Designing a nanobody against ribosomal RNA small subunit methyltransferase B

Target, ribosomal RNA small subunit methyltransferase B from Gammaproteobacteria: MWLRVNAQQNSVENYRTLLAEIGILAETSPHPQALRLASPTSVQKLPHFSEGVVTVQDLSAQWAAALLEPQNDEWILDACAAPGGKTTHILELAPQAKVIALDVEAHRLKRVEENLARLNQQAIIVCGDATKPEQWLAEIGQSAVKFDRILLDAPCSATGVIRRHPDIKWLRQETDIAQLTTLQKIF

Starting nanobody, numbered sequentially along the chain: QVQLAETGGGLVQPGGARTLSCAASESIVSLYVMGWYRQAPGKPRELVAEINTLGNKYYGDSLKGRFTISRDNAANTVNLQMNNLAPEDTALYYCNAEPDPDSDGPQYWGQGTQVTVSS

Modelled complex:
Amino acid sequence: MWLRVNAQQNSVENYRTLLAEIGILAETSPHPQALRLASPTSVQKLPHFSEGVVTVQDLSAQWAAALLEPQNDEWILDACAAPGGKTTHILELAPQAKVIALDVEAHRLKRVEENLARLNQQAIIVCGDATKPEQWLAEIGQSAVKFDRILLDAPCSATGVIRRHPDIKWLRQETDIAQLTTLQKIF
Amino acid sequence: QVQLAETGGGLVQPGGARTLSCAASESIVSLYVMGWYRQAPGKPRELVAEINTLGNKYYGDSLKGRFTISRDNAANTVNLQMNNLAPEDTALYYCNAEPDPDSDGPQYWGQGTQVTVSS
């Protein structure tokens, strides 16, 4: 079980010490925010979880926001945002970024709202099709927005299943790069 | 490997009640968003209910407060209490476990249990 320590609130070293004080063993990693628990643990047992100090996220997923290199005051799109792991990570790295969290599944966007609230973060949440930005940008009054950065997982299709296999792997096959390039040209 | 097993389906008369149960093969019910989905023949799968890791509950729009989700972390189960069942509730009901907020993590589905409401 992997954790992300919120760098805005605590260090990995201090949080590891808090875990050790209650008998939870954790190991550090090359990622500066990541801890690996020796055993799966209920989030209700994690110190300060409800206060947004820690998030459950796999190590590989924690690299996506780091590689995006988000900056304050930038417009950033998370194109398949639900349930909010990457949206909240972007805002940990760049608290003053202007993030739009987009997803096609309205009920899953409620999870993004919950995770933003838990971490005391704000983003624009919109339900829409990533391939039709004119529609949802107009709905939120942002028709003139140009994104500085776009986080694009696997194609966000109406089938929904594909989005759980993110394609933001830098060294994917040429065929996958062509599909990603097609989606990127729309933005 | 996590496995989800649904029980409690069957034939029910209109206005009847049922409790569905989902048992997980591993102690994961407290670590995941647990949910119930349903699929009627020729219709898309839809959310029935979900309960997050903090205990917050969400229901599909069409259920009108007739259904209640609950979680038993000690038993490693999630339950769906269904009341005042109608023929339109006839569907295959699936248990689901999804990481939150890790969208890259594995999602688990049960094989489903049939609920049939006779006219």
């Amino acid at each position: 079980m992997w954790l992300r320590v919120n760098a805005q609130q605590n260090s990995v070293e201090n949080y590891r010490t808090l875990l050790a004080e209650i008998g939870i063993l954790a190991e550090t990693s090359p990622h500066p925010q990541a801890l690996r628990l020796a055993s799966p643990t209920s989030v209700q047992k994690l110190p300060h979880f409800s206060e947004g100090v820690v998030t459950v996220q796999d190590l590989s997923a924690q690299w996506a926001a780091a590689l995006l290199e988000p900056q304050n005051d930038e417009w950033i799109l998370d194109a398949c945002a639900a349930p909010g792991g990457k949206t909240t990570h972007i805002l940990e790295l760049a608290p003053q970024a202007k993030v739009i969290a987009l997803d096609v599944e309205a009920h899953r966007l409620k999870r993004v709202e919950e995770n933003l609230a838990r971490l005391n973060q704000q983003a624009i949440i919109v339900c829409g099709d990533a391939t039709k930005p004119e529609q949802w940008l107009a709905e939120i009054g942002q028709s003139a927005v140009k994104f500085d950065r776009i986080l694009l997982d696997a194609p966000c299709s109406a089938t929904g299943v594909i989005r759980r296999h993110p394609d933001i792997k830098w060294l994917r096959q040429e065929t996958d790069i062509a599909q990603l390039t097609t989606l990127q040209k729309i933005f | 490997q996590v496995q989800l097993a649904e029980t409690g389906g069957g034939l029910v008369q209109p206005g009847g009640a049922r409790t569905l149960s989902c048992a997980a093969s591993e102690s994961i019910v407290s670590l995941y968003v647990m949910g119930w989905y349903r699929q009627a023949p020729g219709k898309p799968r839809e959310l029935v209910a979900e309960i997050n890791t903090l205990g917050n509950k969400y229901y599909g729009d069409s259920l009108k407060g007739r259904f209640t989700i609950s979680r038993d972390n000690a038993a490693n189960t999630v339950n769906l209490q269904m009341n005042n069942l109608a023929p339109e509730d006839t569907a295959l009901y699936y248990c689901n476990a999804e990481p939150d907020p890790d969208s890259d993590g594995p999602q688990y589905w049960g094989q489903g249990t049939q609920v049939t409401v006779s006219s």

All structures and binding outcomes here are computed predictions, and none has been measured.

1. Problem: What does L31E, in the binder's CDR1, do to the starting design? Solution: It is predicted to weaken binding greatly. Binder Leu31 rests against Thr41 in a target loop, whereas the glutamate mutant cannot be placed reliably on the target. A charged group may be a poor substitute for leucine's nonpolar surface here. The starting design remains the parent.

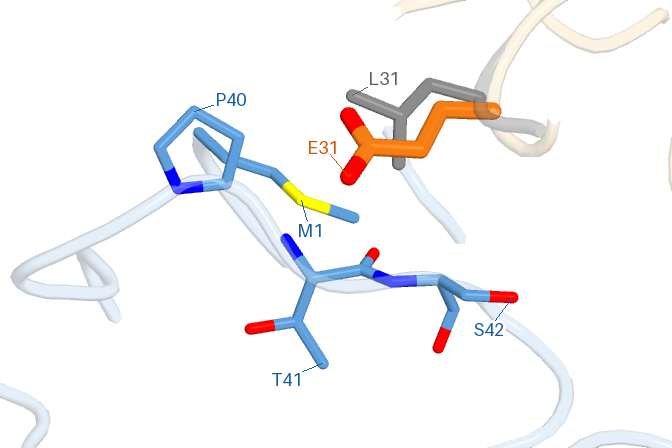
L31E laid onto the parent's pose near target Pro40, Thr41 and Ser42, with the old side chain gray, the new one orange and target residues blue. Dashes in these pictures mark polar contacts in a single prediction; the text goes by what most predictions agree on, which may be fewer bonds.

2. Problem: How does V33D+Y58H, spanning CDR1 and CDR2, compare with the parent? Solution: The modelled interaction gets weaker. Binder Val33 only grazes target Arg111, while Asp33 forms a salt bridge with it. Binder His58 keeps tyrosine's contact with target Lys110 and hydrogen bond to Glu114, but lies less closely against the latter. The pose shifts, making some new contacts but breaking binder Glu98's salt bridge to Arg111, so the new charge pair may merely replace an existing one. Neither substitution is kept.

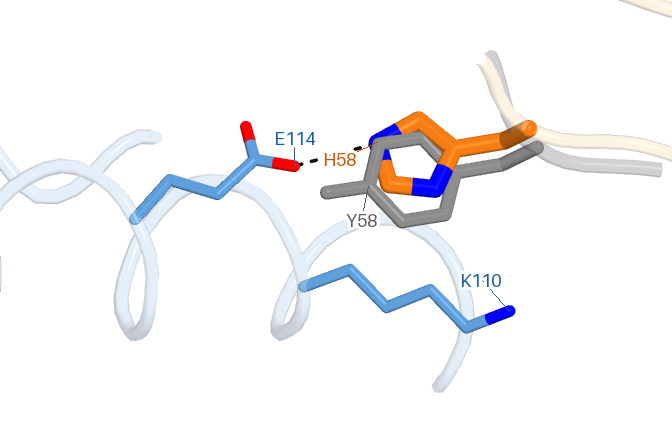
Y58H beside target Lys110 and Glu114.

3. Problem: What follows from L31F+D104T, in CDR1 and CDR3? Solution: Predicted binding weakens sharply. Binder Phe31 reaches target Pro40 as well as Thr41. Binder Thr104 still touches target Ala61, but gives up aspartate's salt bridge to Lys86 along with its unfavorable closeness to target Asp153. Binder Pro101 also loses contact with target Pro83 and Asn115. This mutant alone cannot show which substitution is responsible, and the parent stays.

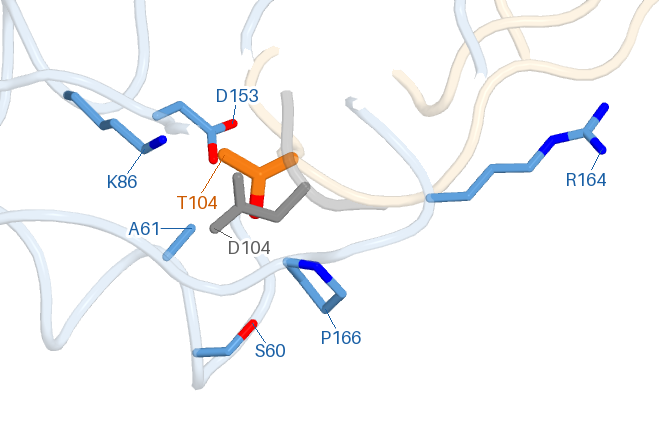
D104T among target Ala61, Lys86 and Asp153.

4. Problem: What is the effect of N52R in CDR2? Solution: This substitution is predicted to weaken binding. Binder Asn52 hydrogen-bonds to Glu114 on a target helix. Arg52 turns that into a salt bridge, but also lies against target Arg111, bringing like charges together. The repulsion, or the extra bulk, probably outweighs the new attraction. Asn52 stays in the parent.

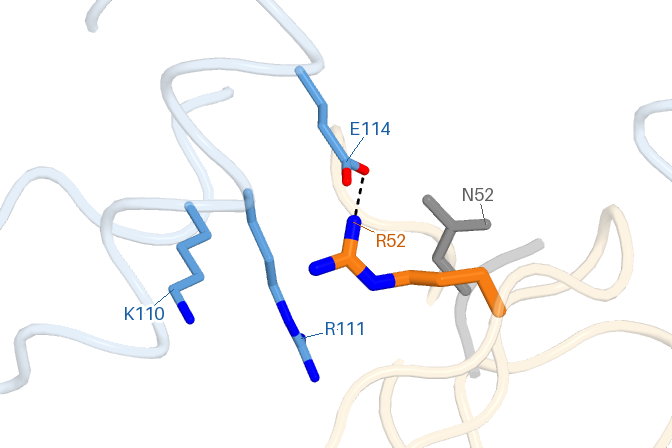
N52R beside target Lys110, Arg111 and Glu114.

5. Problem: How does the binder respond to L31H in CDR1? Solution: The modelled interaction gets much weaker. The parent's Leu31 touches target Thr41, but with histidine no dependable binding arrangement emerges. A flat, polar ring may not fit where the branched leucine does. The mutant is dropped.

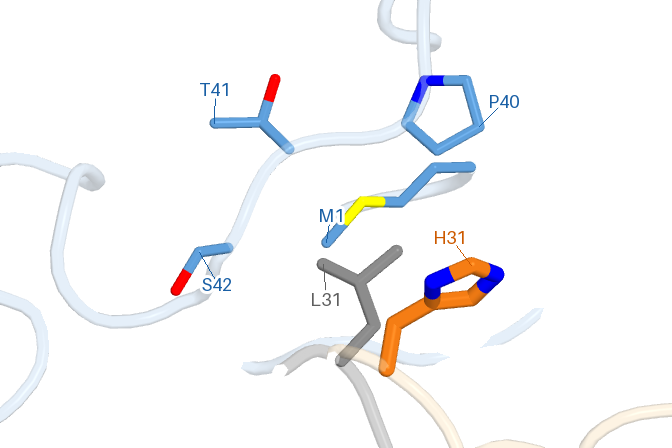
L31H near target Pro40, Thr41 and Ser42.

6. Problem: What does L31F do on its own? Solution: It is predicted to weaken binding severely. As with glutamate and histidine, the binder's position becomes uncertain, so nothing can be said about what replaces the contact with target Thr41. Phenylalanine is nonpolar, which suggests that binder position 31 depends on leucine's size and shape as well as its hydrophobicity. This substitution could by itself account for the outcome of mutant 3. Leu31 is retained.

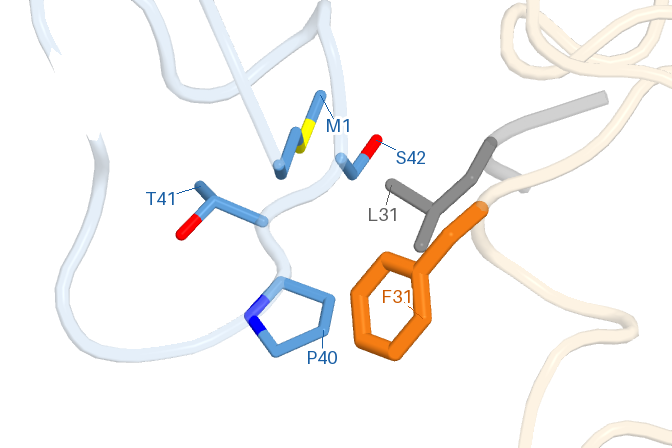
L31F near target Pro40, Thr41 and Ser42.

7. Problem: What happens with S30D in CDR1? Solution: The modelled interaction gets stronger. Binder Ser30 only brushes Ser42 in the target loop, and Asp30 does the same, so the contacts do not explain the gain. S30D is carried forward in the new parent.

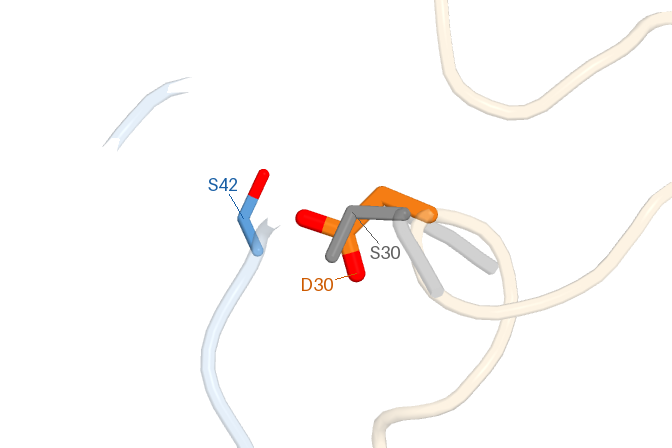
S30D next to target Ser42.

8. Problem: How does P101F, in CDR3, compare with the parent? Solution: It is predicted to strengthen binding. Binder Pro101 lies against target Thr55, Pro83, Gly84, Gly85 and Asn115. Phe101 instead reaches target Val43, Phe49 and Val56, while keeping the backbone-to-backbone hydrogen bond with Gly85. Burying an aromatic ring among these nonpolar side chains is the likely benefit. Binder Asp102 also gains a salt bridge to target Lys86, although binder Asp100 and Ser103 lose their hydrogen bonds to target Asn115 and Lys86, respectively. P101F joins S30D in the parent.

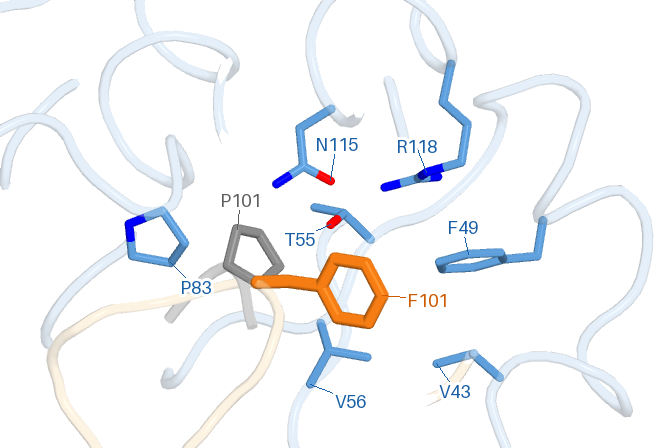
P101F among target Val43, Phe49, Thr55, Val56 and Pro83.

9. Problem: What does Y58H, in CDR2, do on its own? Solution: Predicted binding is essentially unchanged. Both Tyr58 and His58 of the binder lean on target Lys110 and hydrogen-bond to Glu114, so either polar ring seems able to do the job. This casts suspicion on V33D in mutant 2, though that mutant had a different parent. Tyr58 stays in the parent.

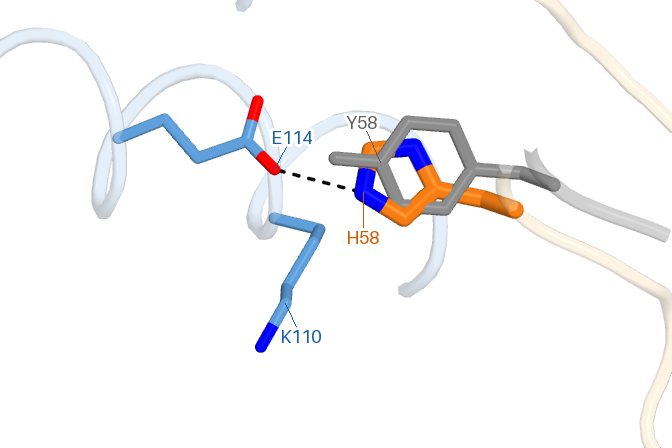
Y58H beside target Lys110 and Glu114.

10. Problem: What comes of L31V+F101Y, in CDR1 and CDR3? Solution: The modelled interaction weakens greatly. Binder Val31 keeps leucine's contacts in this parent, target Pro40 and Thr41, and adds Met1. Binder Tyr101 retains target Phe49, Val56 and the Gly85 backbone bond, but trades Val43 for the more polar Thr55 and Asn115. Despite new contacts elsewhere, binder Thr53 loses its backbone hydrogen bond with target Gln44. The added hydroxyl may suit the nonpolar patch poorly, but position 31 is already known to be sensitive, so the cause is unresolved. The parent stays.

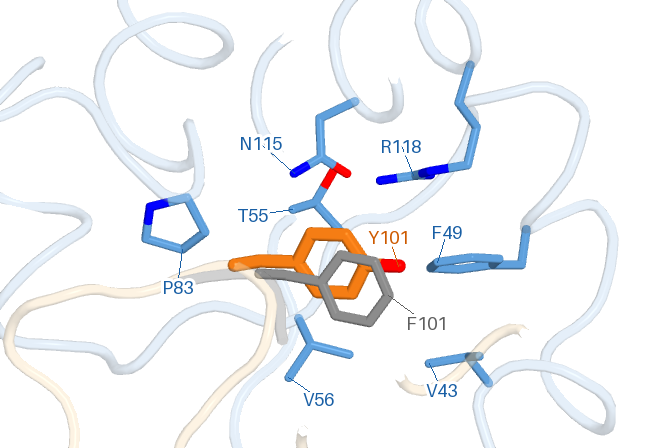
F101Y among target Val43, Phe49, Thr55, Val56 and Asn115.

11. Problem: What is the effect of F101R+S103W, both in CDR3? Solution: The pair is predicted to weaken binding by a wide margin. Binder Arg101 still touches target Val56 and hydrogen-bonds to Asn115, but loses Val43, Phe49 and the Gly85 backbone bond, and sits near the like charge of target Arg118. Binder Ser103 skims target residues including Lys86 and Asp153, whereas Trp103 contacts Met1. Binder Asp104 also leaves target Ala61 and Lys86. The charge, the bulk or both probably unseat the loop, and neither substitution is kept.

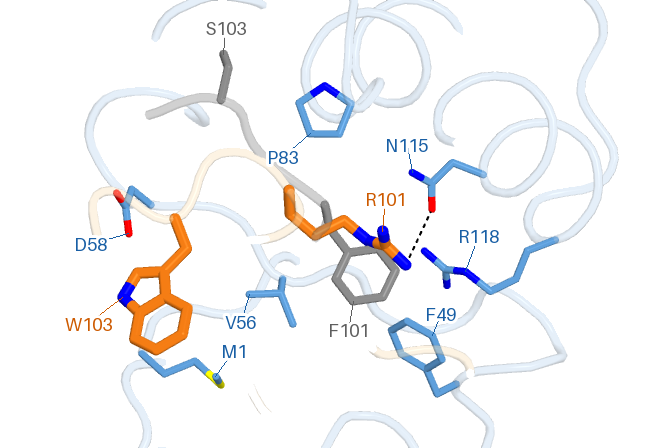
F101R+S103W with target Met1, Phe49, Val56, Asn115 and Arg118.

12. Problem: How does the binder respond to N52T+Y58H in CDR2? Solution: Predicted binding strengthens. In this parent, binder Asn52 makes only slight contact with target Glu114, while Thr52 settles against Arg111. Binder His58 preserves tyrosine's contacts with target Lys110 and Glu114. Binder Asn56 now touches and hydrogen-bonds to Glu114, and the backbone of binder Pro99 gains a hydrogen bond to Arg111. Small, uncharged threonine plausibly fits beside Arg111 without the penalty that arginine brings. Since Y58H alone makes no difference to this parent, the gain appears to need N52T, though perhaps only in combination. Both substitutions enter the parent.

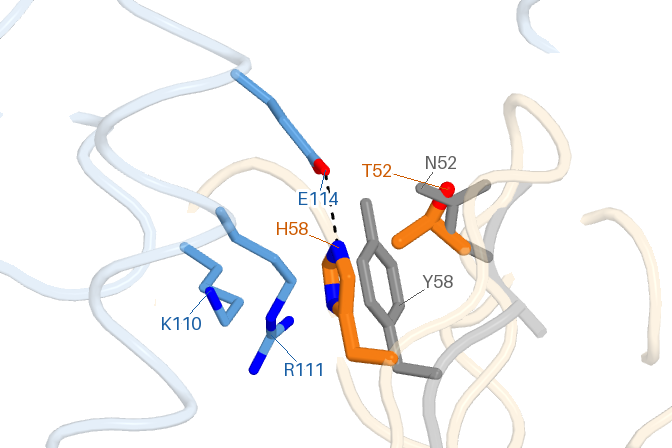
N52T+Y58H beside target Lys110, Arg111 and Glu114.

13. Problem: What follows from D30L+D102I, in CDR1 and CDR3? Solution: The modelled interaction gets far weaker. Binder Leu30 makes fuller contact with target Ser42 than aspartate does. Binder Asp102, however, hydrogen-bonds to target Gln57, touches Gly85 and forms a salt bridge with Lys86, while Ile102 merely grazes Ala81 and Pro83. The backbone hydrogen bonds of binder Thr53 and Pro99 also disappear. Removing the carboxylate from its polar partners is a plausible cause, although neither substitution is tested alone. The parent keeps both aspartates.

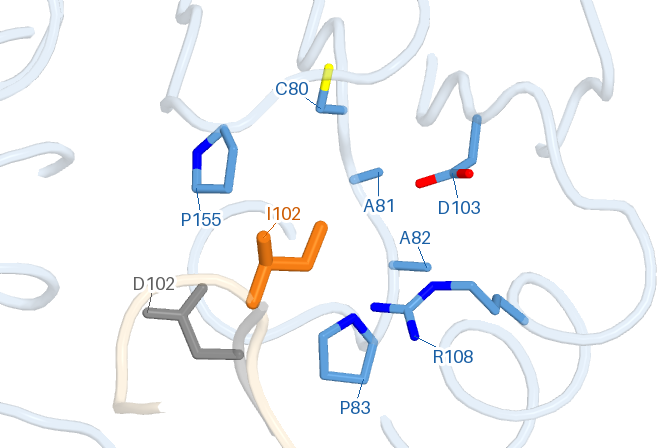
D102I, with the parent laid onto the mutant's pose, near target Ala81, Ala82, Pro83 and Arg108.

14. Problem: What happens with L31N+L54W, in CDR1 and CDR2? Solution: These substitutions are predicted to weaken binding. Binder Asn31 exchanges leucine's nonpolar contacts with target Pro40 and Thr41 for hydrogen bonds to the backbone of Thr41 and Val43. Binder Trp54 keeps target Phe49 but swaps Val43 for Ser50. Binder Thr52 and Pro99 both lose their hold on target Arg111. The new hydrogen bonds apparently do not repay these losses, though the two substitutions cannot be judged separately. Both leucines stay.

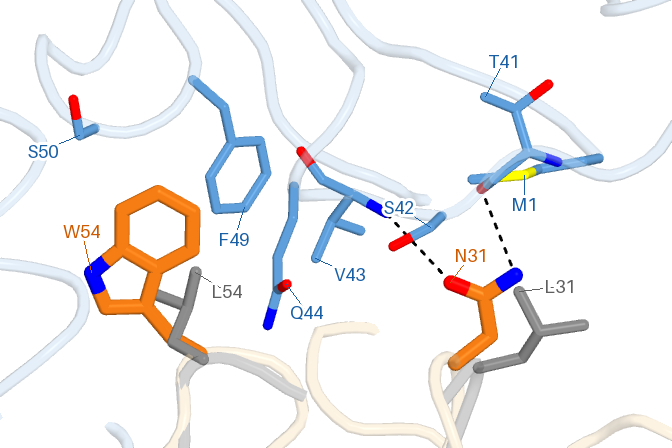
L31N+L54W near target Thr41, Val43, Phe49 and Ser50.

15. Problem: What does D104Q do in CDR3? Solution: The modelled interaction stays about as strong. Binder Gln104 keeps the contact with target Ala61 and adds a hydrogen bond to Ser60. It gives up the salt bridge to target Lys86, but also removes the like-charge pairing with target Asp153. Binder Asp102 loses its links to target Gln57, Gly85 and Lys86. Gains and losses may cancel, which also cautions against blaming mutant 13 wholly on those lost links. The parent is unchanged.

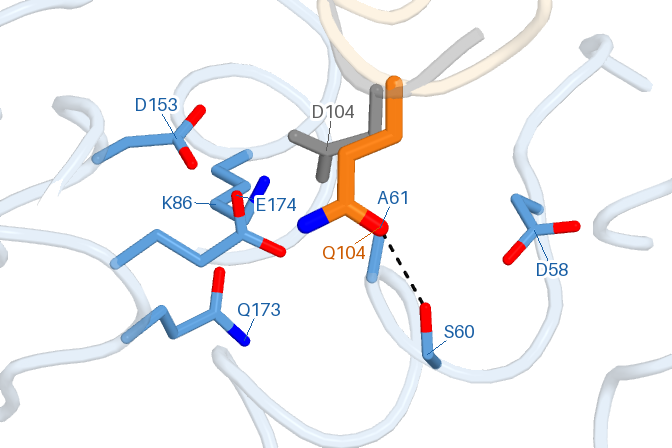
D104Q among target Ser60, Ala61, Lys86 and Asp153.

16. Problem: How does N56K, in CDR2, compare with the parent? Solution: It leaves predicted binding much the same. Binder Asn56 touches and hydrogen-bonds to target Glu114. Lys56 keeps the contact but forms neither that bond nor a salt bridge, despite its opposite charge. The hydrogen bond therefore seems dispensable, and the substitution is not adopted.

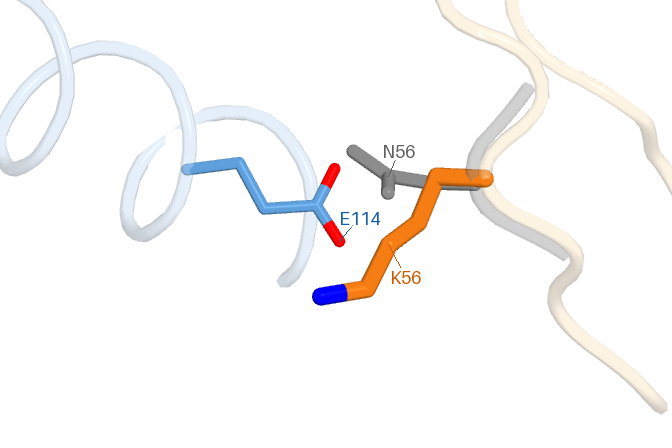
N56K next to target Glu114.

The best design overall is mutant 12, which carries S30D+N52T+Y58H+P101F and is predicted to bind much more strongly than the starting nanobody, with a confidently modelled interface.

Final sequence: QVQLAETGGGLVQPGGARTLSCAASESIVDLYVMGWYRQAPGKPRELVAEITTLGNKHYGDSLKGRFTISRDNAANTVNLQMNNLAPEDTALYYCNAEPDFDSDGPQYWGQGTQVTVSS

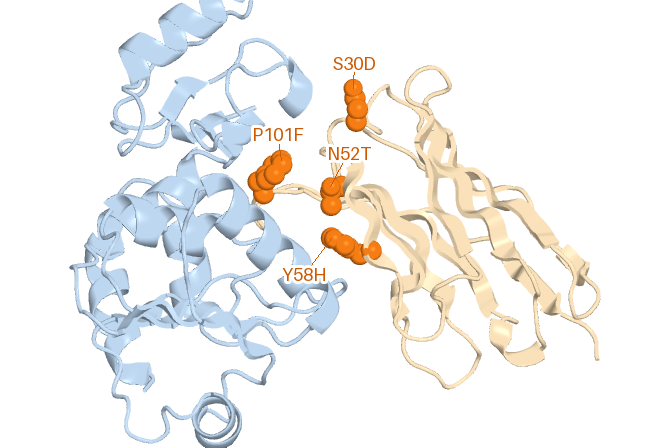
The final complex, with the target pale blue, the binder pale orange and the side chains that differ from the start as orange spheres.

Against this target, the predictions favor nonpolar side chains on the patch formed by Val43, Phe49 and Val56, supplied by binder Phe101 and Leu54. They also favor keeping binder Leu31 against target Pro40 and Thr41, since every mutant that replaces it has weaker predicted binding. Aspartate is preferred to serine at binder position 30, for reasons the contacts do not reveal.

Along the target helix bearing Arg108, Lys110, Arg111 and Glu114, the favored design pairs binder Glu50 and Glu98 with the arginines, sets small, uncharged Val33 and Thr52 against Arg111, and offers a hydrogen-bonding ring at position 58. Binder Asp102 meets target Gln57 and Lys86, while binder positions 56 and 104 each tolerate another polar side chain.

The predictions argue against placing arginine beside target Arg111 and, less certainly because the substitutions come in pairs, against a polar tip at binder position 101, bulk at 103 or a nonpolar residue at 102. They give little reason to add a salt bridge that displaces an existing one or brings like charges together.